# Tuning a two-helix minibinder against a Croceibacter sorting-domain protein

The starting design is a 63-residue minibinder whose two helices lie across several strands and a loop of the target, a secretion system C-terminal sorting domain-containing protein from Croceibacter. All structures and effects on binding described here come from computation, and none has been measured.

Target sequence: MKKYLLILLVFAAFQISAQTTYTIQWNTSVGDNASLTVELGDTVEWDWNGGFHDVVSDAGSQQSFQSQQTSDSDFVFSVLFDELGTNDYRCTIHPSSMNGTITVVETLSTQDKFRLNLNSYPNPVQDELTITSLLKISKIEVFSMLGKKVLTTQAGSVNMTNIKMGGLQNGLYFVNVTSESGETSVLRVMKK

Starting binder: DEELEREFQRLFRAYEEFWERMEEAARQDPDGRRGPAFDRTDRLFQRRMQRLIRRMEEEERRQ

Modelled complex:
Amino acid sequence: MKKYLLILLVFAAFQISAQTTYTIQWNTSVGDNASLTVELGDTVEWDWNGGFHDVVSDAGSQQSFQSQQTSDSDFVFSVLFDELGTNDYRCTIHPSSMNGTITVVETLSTQDKFRLNLNSYPNPVQDELTITSLLKISKIEVFSMLGKKVLTTQAGSVNMTNIKMGGLQNGLYFVNVTSESGETSVLRVMKK
Amino acid sequence: DEELEREFQRLFRAYEEFWERMEEAARQDPDGRRGPAFDRTDRLFQRRMQRLIRRMEEEERRQ
Repeated sequence: MKKYLLILLVFAAFQISAQTTYTIQWNTSVGDNASLTVELGDTVEWDWNGGFHDVVSDAGSQQSFQSQQTSDSDFVFSVLFDELGTNDYRCTIHPSSMNGTITVVETLSTQDKFRLNLNSYPNPVQDELTITSLLKISKIEVFSMLGKKVLTTQAGSVNMTNIKMGGLQNGLYFVNVTSESGETSVLRVMKK
Repeated sequence: DEELEREFQRLFRAYEEFWERMEEAARQDPDGRRGPAFDRTDRLFQRRMQRLIRRMEEEERRQ
């Protein structure tokens, strides 16, 4: 009887997650989008969209990876992450503007996947804020520090969208993003 | 509702103070890390802000 209870407990601890492929648009404007938190067994793809670049793991990274150097705008470099831990990396040609960290964890809830892989740029923003998301976006709401909702936008089931911030006063804002499946997360954005 | 707005303002300020501390901690770390407490604390702020936003939206619909 205890033997079967232990088997049930061990079986319940094994959760099979669907493998996910993340895509990073790899250019000098990548900013915070170069950093992701993924599950063990997920793949990250770097998609060139102009410029001469590479992708090279730093010496302290959990996994070692290195792409070719190329300016081929159709080039994609892929890494399957099958070791827990952190992987700092960079473009060796543009190391100050093109660097990031891939963090590999055992499991993530859908809410944590959404929160940890939701990004915006530029920050600070002057005119137009770009939001990128692993999950399809449903709605975006911008709140001032006083709690006033100053913008609301319904997104059309996209992983990337733009918000015009140019008309807002300078200062800090919370950008609340809602996914199609109902996950929500807040980004902090400075308007200048 | 003025009470909800005050609660939002308090949470907003607390979250910005948290971020300022975590950015300072990252500057002092050789690897630029914010520390293991960052993610846990960020999750708590996110949950509280989400509950508050839902309450504000529900109040708006009832008016």

On the binder's first helix, F8, F12 and Y15 cover a hydrophobic patch that includes target F143, M145, L172 and F174, while E16 and E23 form salt bridges with target R188. The second helix brings M49 and I53 to the same patch, hydrogen bonds to the strands through Q46 and Q50, and pairs D39 and D42 with target R115.

Each trial makes one mutation in the incumbent, meaning the best design so far, and is judged against it.

## Trial 1: Q9W

Q9W is predicted to destabilize the complex. Binder Q9 packs against target L146 and hydrogen bonds to its backbone, whereas tryptophan gives up both contacts and leans on target M145. The pose shifts, adding some hydrophobic packing elsewhere but breaking the salt bridge from binder E23 to target R188. The added packing apparently cannot repay the lost polar contacts, so Q9 stays.

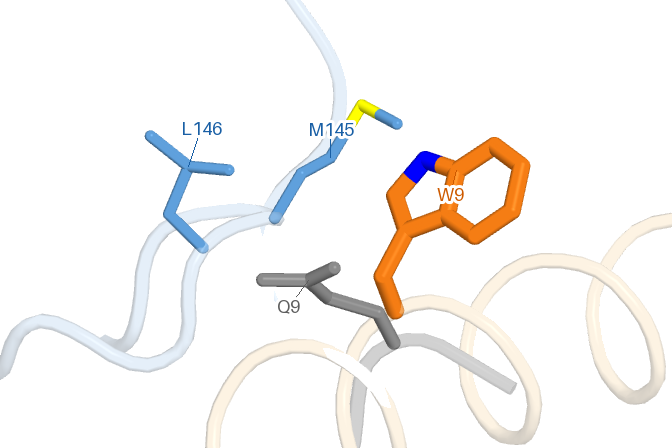
Q9W beside target M145 and L146, with the old side chain in gray, the new one in orange and target residues in blue. Each close-up shows one of several predicted models, with close polar atoms joined by dashes; only those that persist from model to model count as bonds in the text.

## Trial 2: E57N

This mutation gives a predicted gain. Binder E57, late in the second helix, holds its negative charge close to target E141. Asparagine is neutral and can both donate and accept hydrogen bonds, and here it bonds to target E141 and K149. Elsewhere, binder E5 picks up target K148 and binder F12 loses target Y173. Replacing repulsion with hydrogen bonding is the likely benefit, and the E57N design becomes the incumbent.

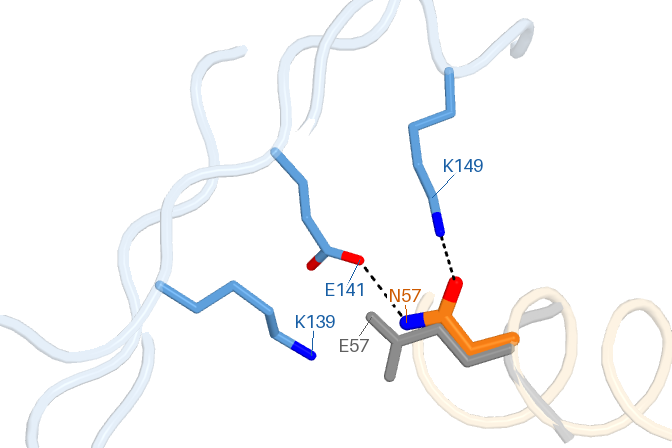
E57N with target K139, E141 and K149.

## Trial 3: W19Y

Predicted stability is essentially unchanged by W19Y. Both rings pack against target R188 from the first helix, and binder F12 regains its contact with target Y173. An aromatic face suits arginine's flat, charged end, and the smaller ring seems sufficient. With no advantage to tyrosine, the incumbent keeps W19.

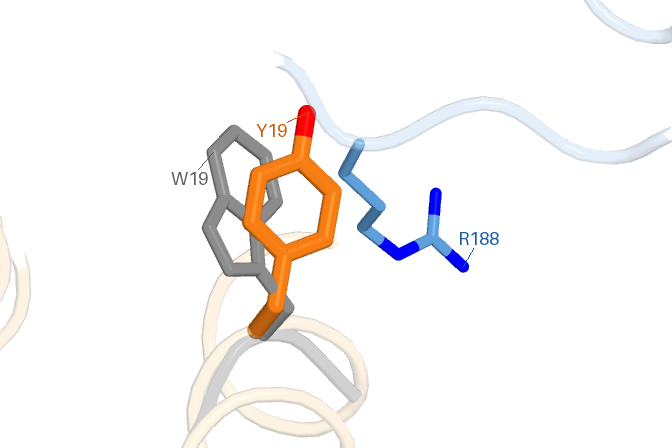
W19Y next to target R188.

## Trial 4: E60M

E60M brings neither a predicted gain nor a loss. Near the binder's C-terminus, E60 forms a salt bridge with target K149, while methionine simply packs against that lysine. Lysine has a hydrocarbon stem as well as a charged tip, which may explain why either partner serves. E60 is retained.

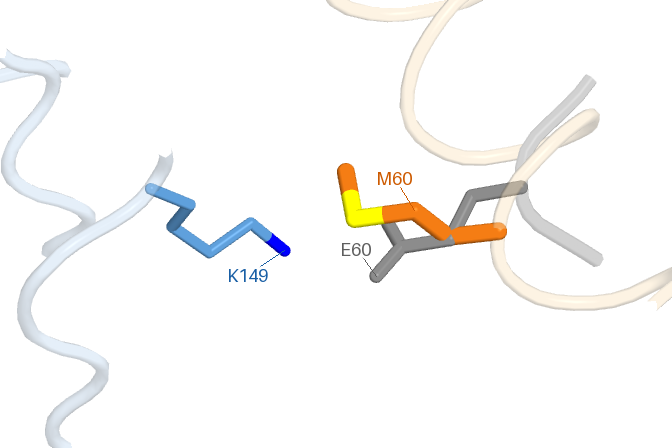
E60M next to target K149.

## Trial 5: E16R

The result of E16R is a predicted loss. Arginine preserves the packing on target L172 but cannot make the glutamate's salt bridge to target R188, and binder E5 also leaves target K148. Reversing the charge probably hurts because it replaces a partner for R188 with another positive group. The mutation is dropped.

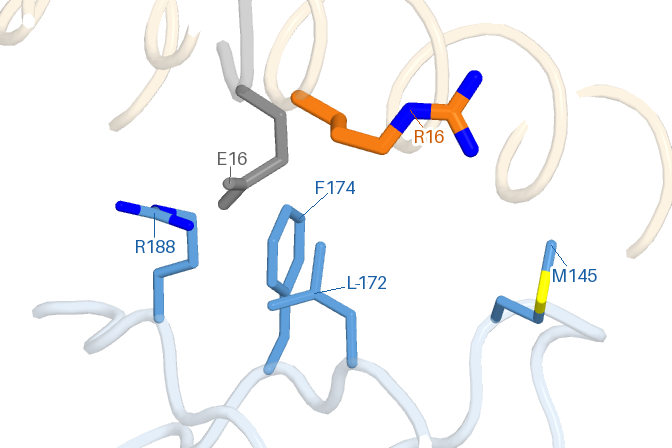
E16R among target M145, L172, F174 and R188.

## Trial 6: N57S

Serine at position 57 is predicted to destabilize the complex. Binder N57 hydrogen bonds to target E141 and K149, but the shorter serine only grazes them, and the contact between binder E5 and target K148 goes too. Since serine is also neutral, this suggests that asparagine does more than remove a bad charge: it has the reach to engage both neighbors. N57 stays.

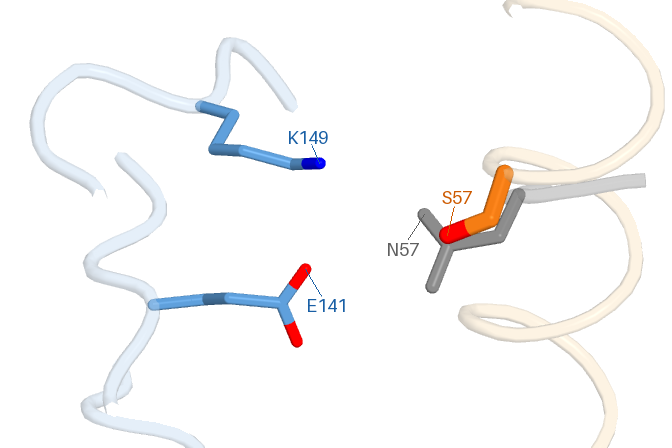
N57S with target E141 and K149.

## Trial 7: Q50N

Shortening Q50 to asparagine makes no appreciable predicted difference. From the middle of the second helix, glutamine hydrogen bonds to target N176 and T184. Asparagine lets go of N176, still packs on and bonds to T184, and adds a bond to its backbone. The two arrangements appear interchangeable, and Q50 remains.

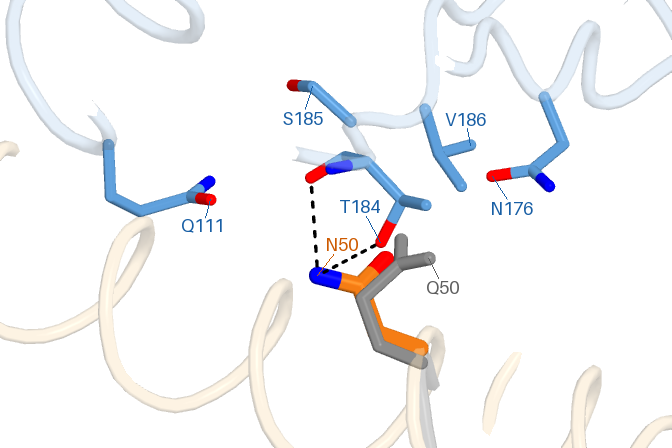
Q50N with target Q111, N176, T184, S185 and V186.

## Trial 8: I53Y

I53Y produces a large predicted loss. Binder I53 packs against target F143 and N176. Tyrosine keeps those contacts and extends to target V186, and binder F8 reaches target F174, but binder N57 loses its hydrogen bond to target E141. The ring may be too bulky for this spot, although the contacts alone hardly explain so large a drop. The incumbent stands.

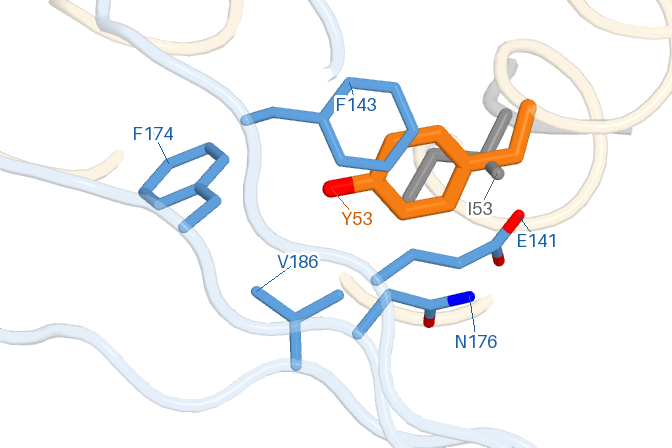
I53Y among target E141, F143, F174, N176 and V186.

## Trial 9: R33E

With R33E, the complex is predicted to be about as stable as before. Binder R33 lies in the loop between the helices and, in the incumbent, only brushes target T86. Glutamate puts a negative charge near target D88 at no evident cost, perhaps because water screens it at this edge of the interface. R33 is kept.

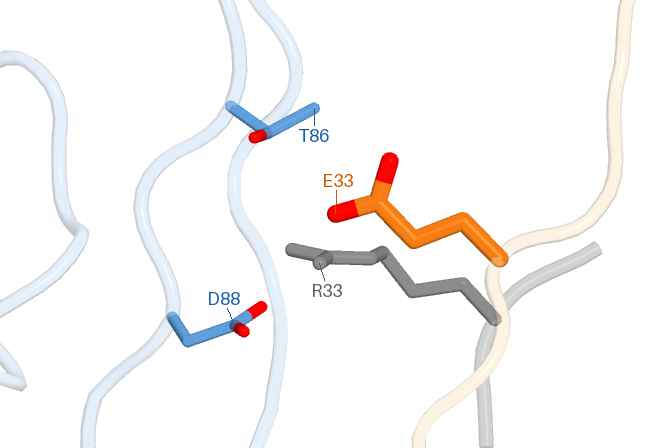
R33E near target T86 and D88.

## Trial 10: F12N

F12N is predicted to destabilize the complex severely. Binder F12 spans target M145, L172 and F174, whereas asparagine touches only F174. Binder F8 gains a contact with F174, evidently without making up the difference. A small polar amide is a poor substitute for a broad hydrophobic ring on this patch, which probably explains the loss. F12 stays.

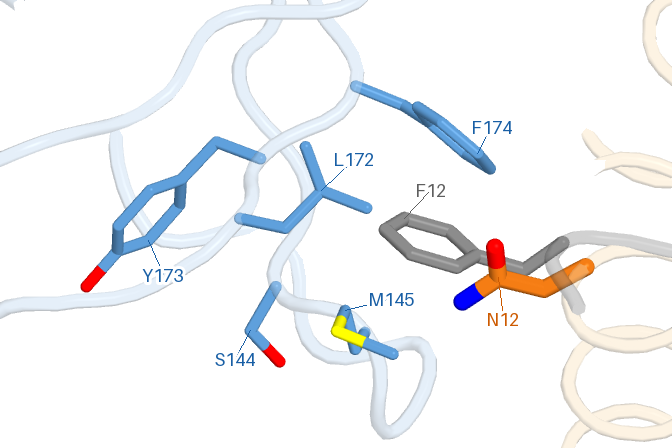
F12N with target S144, M145, L172, Y173 and F174.

## Trial 11: E16Q

The prediction for E16Q is effectively a tie. Glutamine still packs on target L172 and replaces the salt bridge to target R188 with a hydrogen bond. Read alongside E16R, this suggests that binder position 16 needs to accept a hydrogen bond from R188, with a full negative charge being optional. The incumbent retains E16.

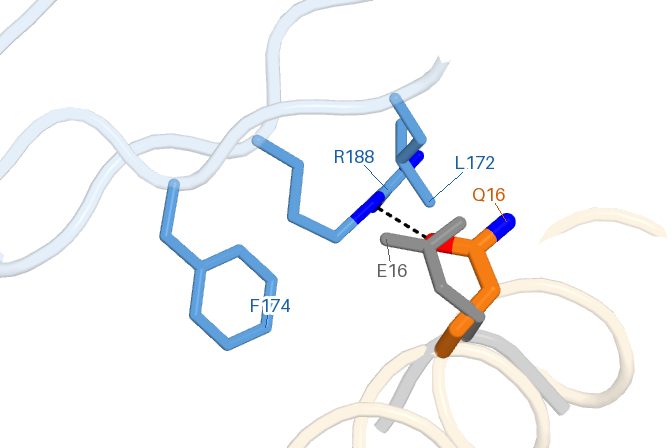
E16Q with target L172, F174 and R188.

## Trial 12: Q46R

A predicted loss follows from Q46R. Binder Q46 packs against target R115, S185 and V186, and hydrogen bonds to S185 and the V186 backbone. Arginine keeps only the backbone bond. Binder Q50 gains a bond to the target T184 backbone, but the salt bridges from binder E16 to target R188 and from binder D39 to target R115 break, and binder E5 leaves target K148. A long, positive side chain probably fits badly so near R115, and it is not adopted.

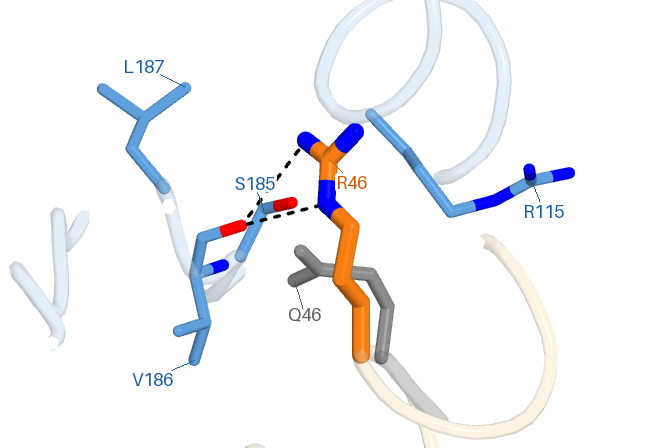
Q46R with target R115, S185, V186 and L187, the old binder laid onto the new pose.

## Trial 13: I53G

I53G carries a large predicted loss. Glycine has no side chain to replace the packing of binder I53 on target F143 and N176, and it tends to weaken helices. The modelled placement of this variant is too uncertain to read new contacts from. With tyrosine also faring badly, the position seems to need a medium-sized hydrophobic side chain, and I53 remains.

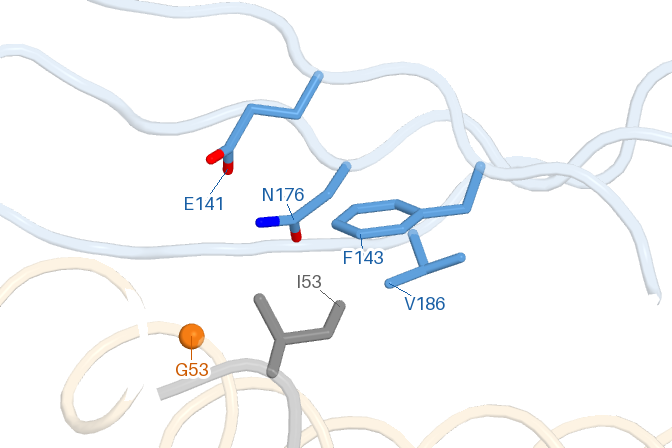
I53G with target E141, F143, N176 and V186.

## Trial 14: Q46V

Valine at position 46 is predicted to destabilize the complex greatly. It packs on target V186 but loses glutamine's hydrogen bonds and its contacts with target R115 and S185. New packing of binder F12 on target Y173 and binder I53 on target F174 does not rescue it. Arginine kept the backbone bond and suffered less, which suggests that hydrogen bonding to this strand matters. Q46 stays.

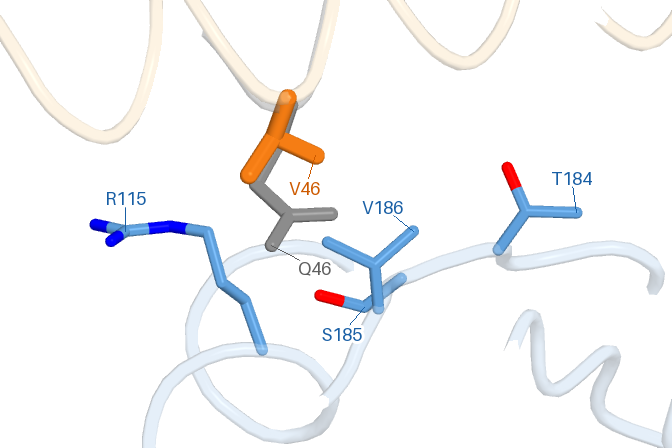
Q46V with target R115, T184, S185 and V186.

## Trial 15: M49I

M49I is predicted to stabilize the complex. Binder M49 packs on target F174, and isoleucine reaches target V186 as well. The first helix also makes new contacts, with binder F8 meeting target M145 and F174, and binder F12 meeting target Y173. The compact, branched side chain plausibly lets both helices sit more snugly on the hydrophobic patch. M49I joins E57N in the incumbent.

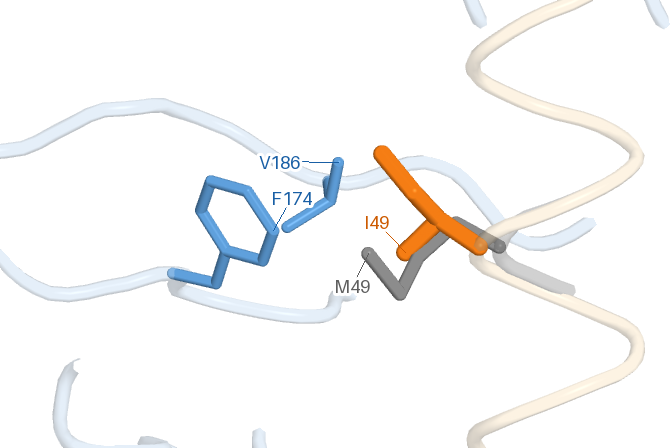
M49I against target F174 and V186.

## Trial 16: E59A

No real change in stability is predicted for E59A. Neither glutamate nor alanine makes a lasting contact with the target from this position near the end of the second helix, and both suit a helix well. The incumbent keeps E59.

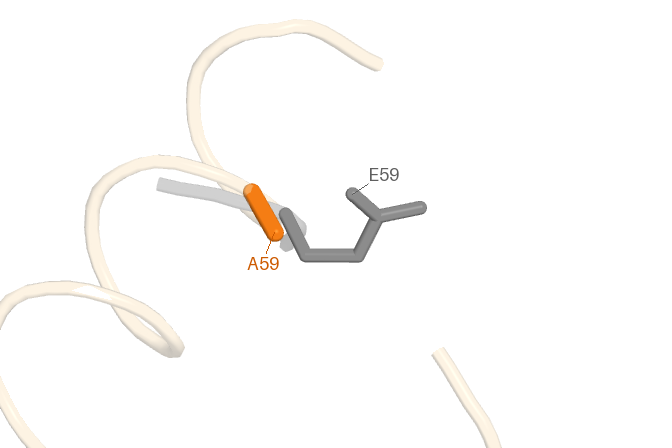
E59A, with no target residue close enough to be drawn.

## The resulting design

The best design carries E57N and M49I. Together they give a large predicted gain over the start, with a confidently modelled interface.

Final binder: DEELEREFQRLFRAYEEFWERMEEAARQDPDGRRGPAFDRTDRLFQRRIQRLIRRMNEEERRQ

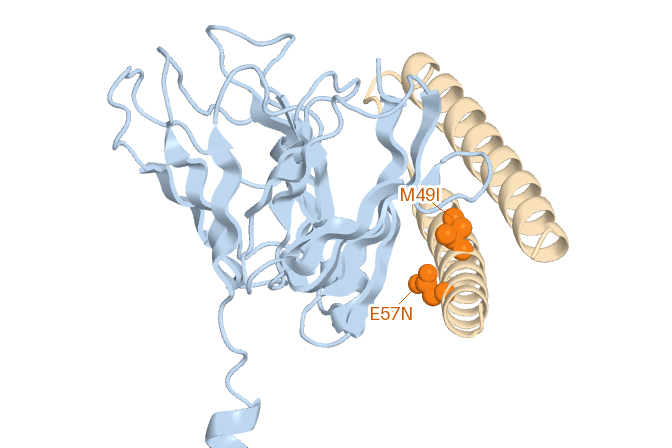
The whole final complex, with the target in pale blue, the binder in pale orange and the side chains that differ from the start as orange spheres.

## What this target wants from a binder

The predictions favor a closely fitted hydrophobic center over target F143, M145, L172, F174 and V186. That means a broad ring such as phenylalanine at binder position 12 and isoleucine at 49 and 53. Asparagine at 12 is strongly disfavored, as are tyrosine and glycine at 53.

Around that center, they favor polar side chains of the right reach: binder Q9 for the target L146 backbone, Q46 for target S185 and the V186 backbone, and N57 for target E141 and K149. Binder position 16 can be glutamate or glutamine, provided it engages target R188. The changes tried at binder positions 19, 33, 50, 59 and 60 are tolerated without predicted benefit.

The choices to avoid, on these predictions, are arginine at binder 16 or 46 near the target's own arginines, glutamate at 57 beside target E141, and replacements that give up well-placed hydrogen bonds, as tryptophan at 9, valine at 46 and serine at 57 do.